How can a protein grip a surface where greasy rings lie among polar groups that are already well served by water? This site on bacterial glycerol-3-phosphate cytidylyltransferase mixes tryptophans and phenylalanines with amides, carboxylates and exposed backbone. A binder, here a nanobody, has to cover the rings while replacing the hydrogen bonds of the water it displaces.

The target sequence was: MKKIITYGTFDLLHWGHIRLLERAKELGDHLTVVLSTDEFNQLKDKKAFHNYEQRKYLLEAIKHVDKVIPETSWNQKIADIQTNQIDIFVMGDDWKGQFDFLTPYCNVCYLERTKNISTTYIKQQLAGSIET

The starting nanobody was: QVQLQESGGGLVQPGGSLRLSCAASGDVSSIYLMGWYRQSPGKQRELVATIFSNGRTIHVYSVKGRFTISRENAKNAWYLQMNSLKPEDTGVYYCHAVFKTERDSWGQGTQVTVSS

Structure prediction before any mutation:
Amino acid sequence: MKKIITYGTFDLLHWGHIRLLERAKELGDHLTVVLSTDEFNQLKDKKAFHNYEQRKYLLEAIKHVDKVIPETSWNQKIADIQTNQIDIFVMGDDWKGQFDFLTPYCNVCYLERTKNISTTYIKQQLAGSIET
Amino acid sequence: QVQLQESGGGLVQPGGSLRLSCAASGDVSSIYLMGWYRQSPGKQRELVATIFSNGRTIHVYSVKGRFTISRENAKNAWYLQMNSLKPEDTGVYYCHAVFKTERDSWGQGTQVTVSS
């Protein structure tokens, strides 16, 4: 059994998120998603539209996702990999190189992101259209 | 073992500029990310900006467009350029390193005071 891990906020799920999760799952048999908590996002001055429990609920409904655990800090990845017996660490290729320090612990893979889609882009388009 | 030393703080008028430096000694190749934090009077320490080993940066909303984190590899130094300073930017500024072992280290802090 090959175990895969990936990290993110996964707010306002779109088909680019689903495609990344599908491709990550295809590298193995079990996909763990480590999901940024609201507190960790607040530390980073990042506010997701959905809170942690809503984002977790949505992720757990995706057939490619086997387990969801919290991301609470910058420095939990080695422990996550070891505790969950991870074989492959996966991130989008906009992070290429950043996580290569994890190679002593597992394989590190960067996947090409889907073009012309992001949560930031969606939020910007909606903000331009919304009146209060 | 890496030691961090901040410098460049001081007293400045509103609208002024300062450049903070964080000098690192020891094996800096072990640093995974570097950040600047600040602690205002009566408040908890908060993130200001982060720079990752791949060059990506994060700046919190309150400083976006005014502050810029950067690094100079030849000098083993990290910087926070602070422009358009406001009284609410007053506080002690700390540099923070997270290592590839996922341990961390803090500098001693440098005082920044923005007052007319």

All structures and outcomes described here were computed, and none was measured. Residues are numbered sequentially along each chain, not by an antibody scheme.

At the start, the nanobody's first two binding loops, CDR1 and CDR2, met the target around Trp74 and Gln98. Its CDR3 reached the target's Phe101 and the stretch from Asn75 to Ile78, while its framework touched the target's Leu43 and Asp45. Each candidate was made from the best design so far and compared with it.

The first candidate carried S53D in CDR2, where Ser53 hydrogen-bonded to the target's Gln98 through both backbone and side chain. The substitution was predicted to weaken binding greatly, and the starting design was retained. No reliable pose emerged, so new contacts could not be assigned. Aspartate is larger than serine and costlier to strip of water, which may have suited this polar contact poorly.

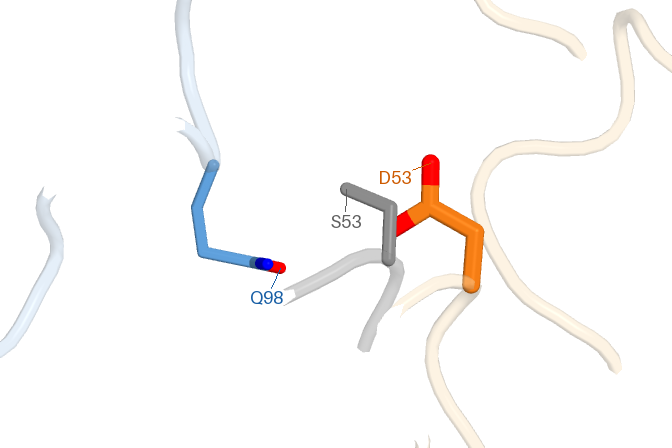
S53D beside the target's Gln98, with the old side chain in gray, the new one in orange and the target in blue. Throughout, dashed lines are the polar contacts of just the one model drawn; the text goes by what most predictions agree on, which may be fewer bonds.

Next came Y32V in CDR1. Tyr32 lay against the target's Gln98, Phe99 and Phe101, and its backbone hydrogen-bonded to Gln98. This candidate outperformed the start in silico and became the best design so far. Val32 kept the backbone bond but packed only against Phe101. Elsewhere, the binder's Thr50 gained packing and a hydrogen bond with the target's Trp74, and its Ile58 reached the target's Leu43, while framework contacts with the target's Asp45 disappeared. The smaller side chain may have let the nanobody settle differently.

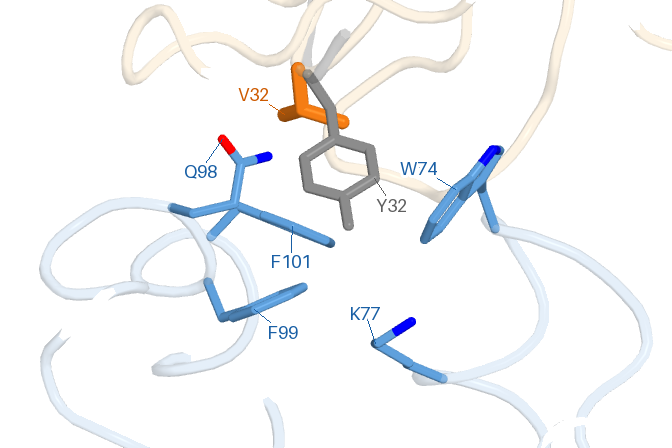
Y32V with the target's Trp74, Gln98, Phe99 and Phe101.

S53D was then tried with Val32 in place, Ser53 still holding the target's Gln98 through backbone and hydroxyl. Again the candidate was expected to be a much weaker binder, and it could not be placed with confidence. The repeat suggested that the difficulty was local to position 53.

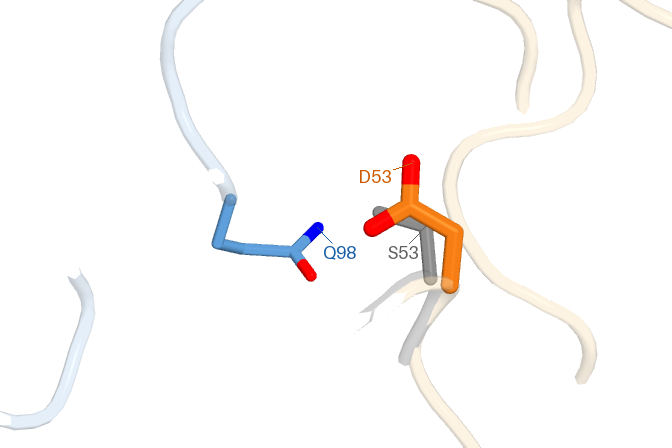
S53D near the target's Gln98, overlaid on the earlier design's pose.

The substitution F52N replaced a CDR2 phenylalanine that rested on the target's Trp74, Trp95 and Gln98. It was expected to hurt badly, and no dependable binding geometry was found. A small polar amide probably could not replace the broad nonpolar surface that the ring offered the tryptophans.

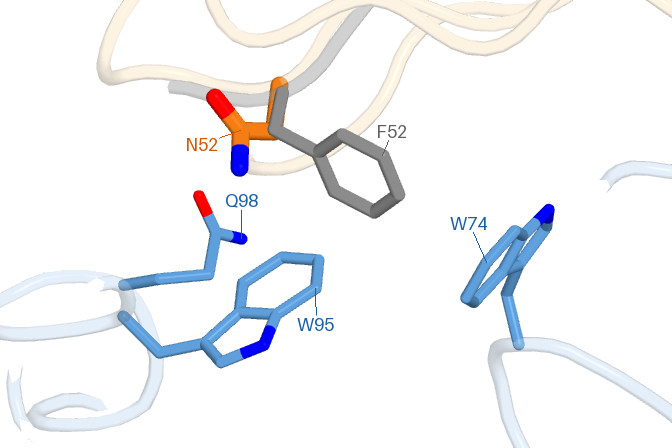
F52N laid onto the earlier pose, among the target's Trp74, Trp95 and Gln98.

In CDR3, E102T changed a glutamate that touched the target's Asn75, Lys77, Ile78 and Phe101. The backbone of Glu102 hydrogen-bonded to Asn75, and its side chain to the backbone of Lys77 and Ile78. The candidate underperformed severely in silico and yielded no trustworthy pose. Lys77 and Ile78 lie near the beginning of a helix, where free backbone NH groups welcome a negative charge. Threonine presumably lacked both the reach and the charge to cap it.

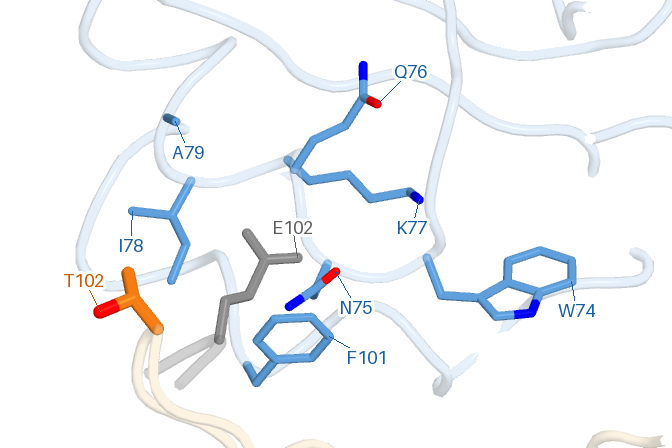
E102T on the earlier pose, with the target's Asn75, Lys77, Ile78 and Phe101.

Another candidate carried N54D in CDR2, where the backbone of Asn54 hydrogen-bonded to the target's Gln98. It was predicted to bind far more weakly, with its placement left uncertain. A backbone contact does not explain such sensitivity to the side chain, although repulsion from the target's nearby Asp94 is one possibility.

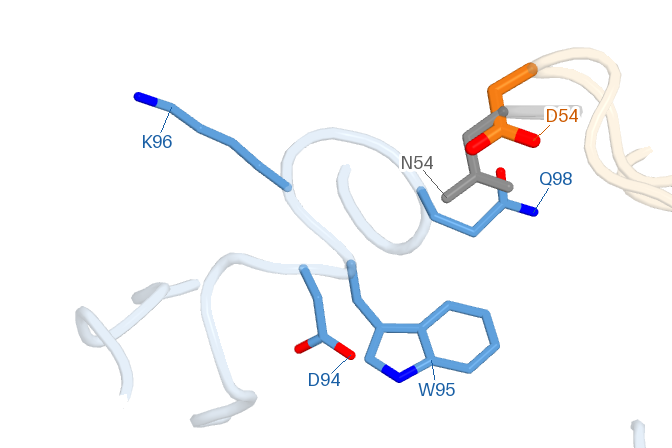
N54D with the target's Asp94, Trp95, Lys96 and Gln98.

Further along CDR2, R56S replaced an arginine that formed a salt bridge with the target's Asp94 and leaned on its Trp95. This was predicted to weaken binding sharply, and no convincing complex resulted. Arginine offers a positive charge and a long side chain that can lie against a ring, and serine likely served neither role.

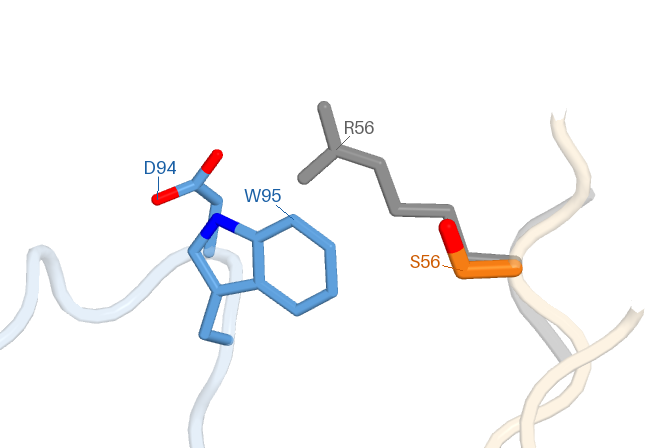
R56S superimposed on the earlier pose, beside the target's Asp94 and Trp95.

The pair S53A/I58R altered CDR2 at Ser53, a hydrogen-bond partner of the target's Gln98, and at Ile58, which touched the target's Leu43 and Trp74. The candidate was expected to be a far weaker binder, and its contacts could not be read reliably. Losing the hydroxyl or bringing a charge onto a nonpolar patch could each have been costly, but the effects were not separated.

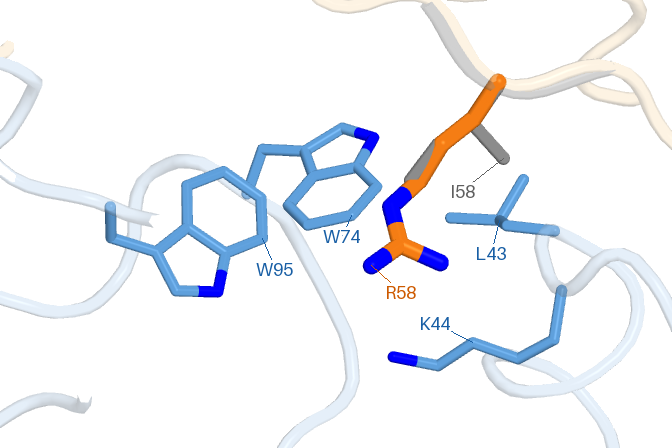
I58R on the earlier pose, with the target's Leu43, Lys44, Trp74 and Trp95.

With E102N, an amide took the place of the CDR3 carboxylate bonded to the backbone of the target's Lys77 and Ile78. The substitution was expected to hurt greatly, and gave no credible pose. Asparagine can form hydrogen bonds but, like threonine, is neutral and shorter than glutamate. Polarity alone therefore seemed insufficient.

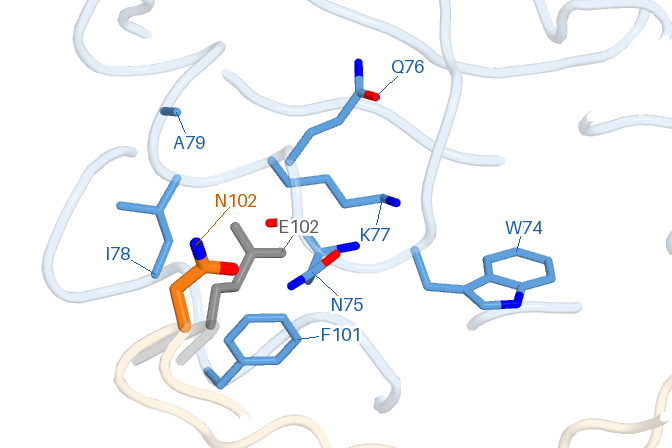
E102N overlaid on the earlier pose, near the target's Asn75, Lys77 and Ile78.

F52Y added a hydroxyl to the CDR2 ring that sat against the target's Trp74, Trp95 and Gln98. The candidate underperformed the best design so far in silico. Tyr52 kept the same partners, and the binder's Tyr37 gained a hydrogen bond to Trp74. However, the binder's Thr50 lost its own bond to that tryptophan, and its Ile58 left the target's Leu43 and Trp74. Making room for the hydroxyl may have disturbed the neighboring packing.

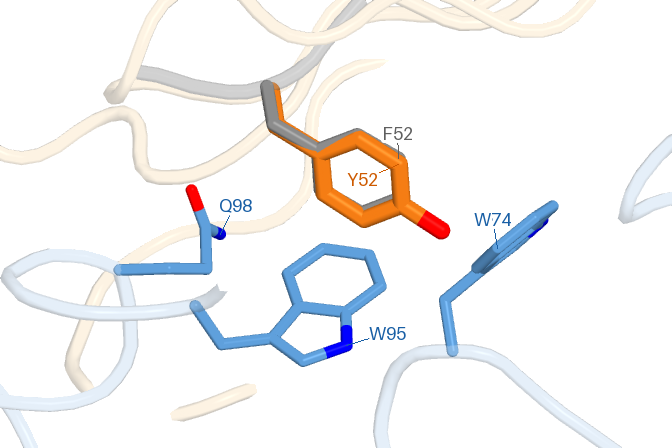
F52Y with the target's Trp74, Trp95 and Gln98.

In CDR1, V32F replaced the valine that touched the target's Phe101 and bonded through its backbone to the target's Gln98. This candidate was predicted to bind more weakly. Phe32 spread over Gln98, Phe99 and Phe101, as tyrosine had, but the backbone bonds from binder positions 32 and 53 to Gln98 were lost, as was the hold of the binder's Thr50 on the target's Trp74. Both rings tried here fared worse than valine, suggesting that bulk interfered with the surrounding fit.

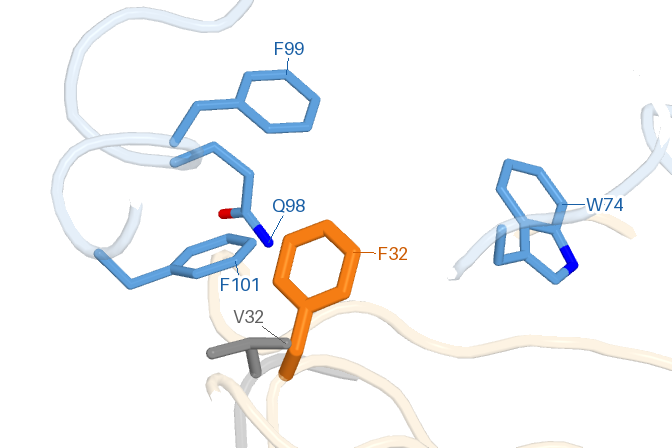
V32F beside the target's Trp74, Gln98, Phe99 and Phe101.

The CDR2 combination S53A/R56Q removed the hydroxyl bonded to the target's Gln98 and the arginine that engaged the target's Asp94 and Trp95. It underperformed by a wide margin in silico, without a well-defined pose. Glutamine cannot form a salt bridge, so the result was consistent with R56S, although the alanine may also have contributed.

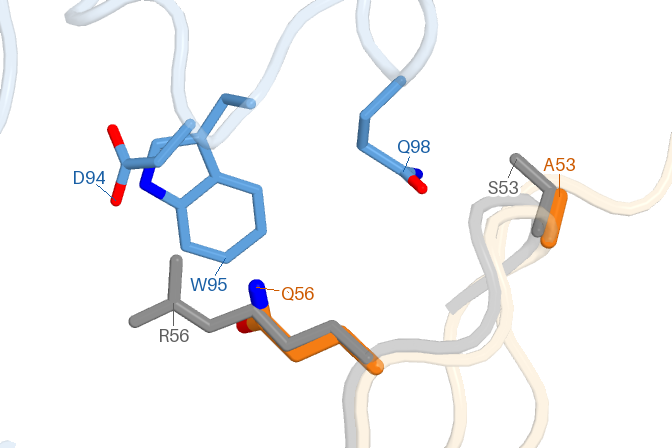
S53A/R56Q laid onto the earlier pose, with the target's Asp94, Trp95 and Gln98.

V98L/K100V changed CDR3, where the binder's Val98 touched the target's Asn75 and its Lys100 lay against the target's Phe101. The pair was predicted to strengthen binding and was carried forward alongside Y32V. Leu98 reached the target's Trp74 as well as Asn75, and Val100 stayed on Phe101. The binder's Asn54 gained a hydrogen bond to the backbone of the target's Trp95, and the framework regained the target's Asp45, while binder residues Thr50 and Ile58 let go of Trp74 and Leu43, respectively. Better nonpolar coverage of the rings is a plausible reason, but neither substitution could be credited alone.

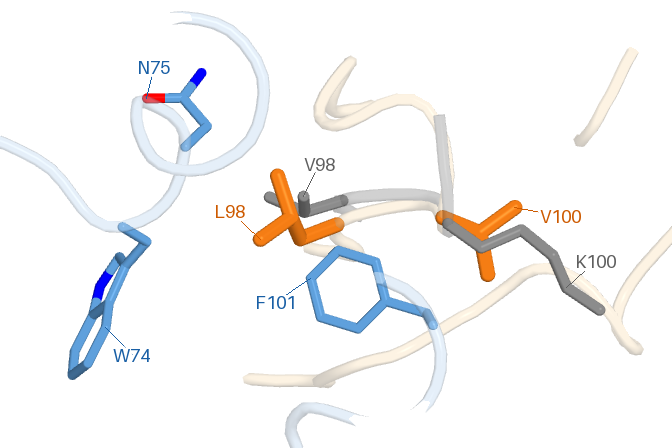
V98L/K100V with the target's Trp74, Asn75 and Phe101.

On this new background, V100Y replaced the CDR3 valine resting on the target's Phe101. The candidate was expected to be a much weaker binder. Tyr100 still touched Phe101, but the binder's Asn54 lost its bond to the backbone of the target's Trp95. The larger ring may have shifted the loops, though the contacts hardly explained so large a drop.

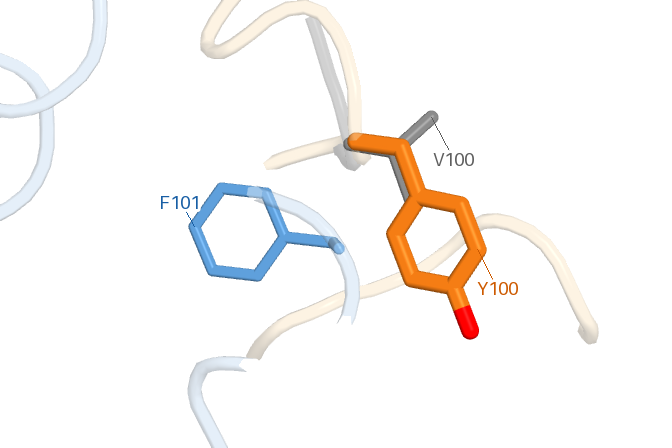
V100Y beside the target's Phe101.

The substitution L33M exchanged a CDR1 leucine that contacted the target's Trp74. It was expected to help, and this candidate became the best design so far. Met33 kept the Trp74 contact, and the framework's Leu47 gained one with the target's Lys44. Unbranched, flexible methionine may have followed the tryptophan's surface more closely, and its sulfur generally pairs well with aromatic rings.

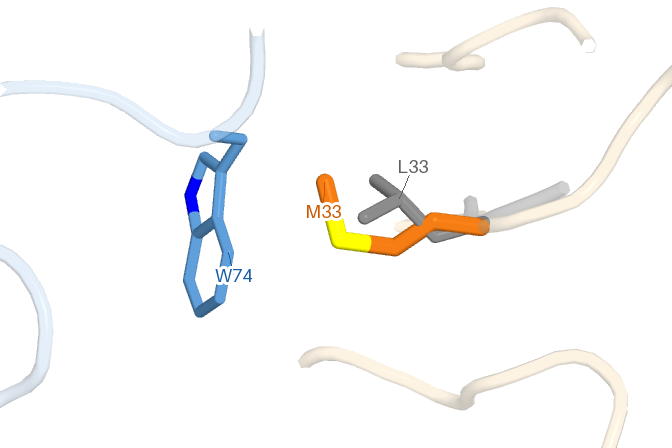
L33M next to the target's Trp74.

V100Y was tried again with Met33 present, Val100 still lying against the target's Phe101. It was predicted to weaken binding and was not kept. Tyr100 retained the Phe101 contact, but this time the binder's Leu47 parted from the target's Lys44. In both backgrounds tyrosine found no new partner and a contact elsewhere vanished, hinting that its bulk changed how the nanobody sat.

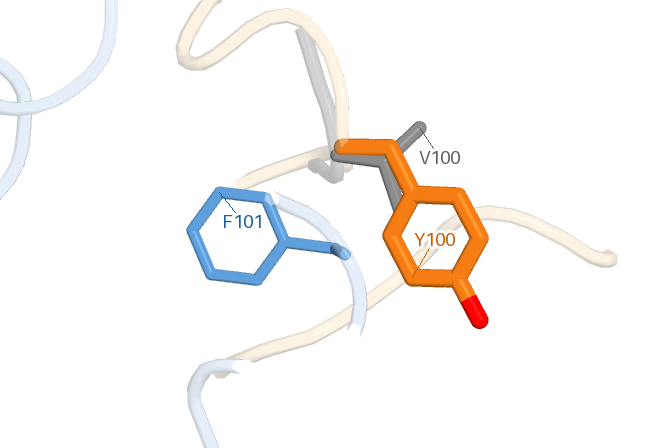
V100Y shown with the target's Phe101.

L98F/E102T changed CDR3 at Leu98, which touched the target's Trp74 and Asn75, and at Glu102, which bonded to the target's Asn75, Lys77 and Ile78. The candidate was predicted to bind much more weakly, and no reliable arrangement emerged. E102T had been very damaging on its own and could account for this, leaving the effect of Phe98 unknown.

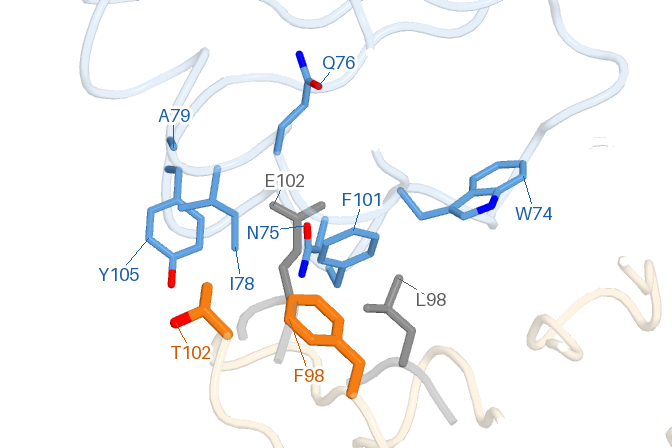
L98F/E102T on the earlier pose, with the target's Trp74, Asn75, Ile78 and Phe101.

The best design overall thus carried Y32V/L33M/V98L/K100V. It far outperformed the starting nanobody in silico, and its interface was predicted with confidence.

Its sequence was: QVQLQESGGGLVQPGGSLRLSCAASGDVSSIVMMGWYRQSPGKQRELVATIFSNGRTIHVYSVKGRFTISRENAKNAWYLQMNSLKPEDTGVYYCHALFVTERDSWGQGTQVTVSS

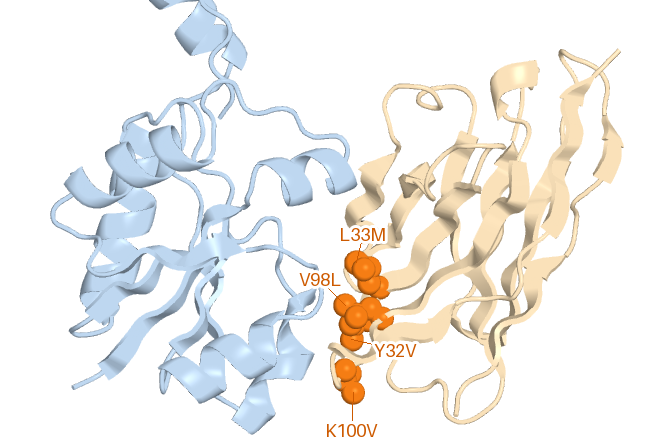
The final complex, with the target in pale blue, the binder in pale orange and side chains that differ from the start as orange spheres.

For this target, the predictions favored keeping the anchors in CDR2 and CDR3. In CDR2, that meant Phe52 against the target's Trp74 and Trp95, Ser53 and neutral Asn54 hydrogen-bonding around the target's Gln98, and Arg56 paired with the target's Asp94. In CDR3, it meant the long, negatively charged Glu102 at the backbone of the target's Lys77 and Ile78.

Around those anchors, the predictions favored nonpolar side chains of moderate size: valines at binder positions 32 and 100 facing the target's Phe101, and Met33 and Leu98 facing its Trp74, with Leu98 supported only as part of a pair. They disfavored aspartate at binder positions 53 and 54, short neutral residues at 56 and 102, an amide or an added hydroxyl at 52, and aromatic bulk at 32 and 100.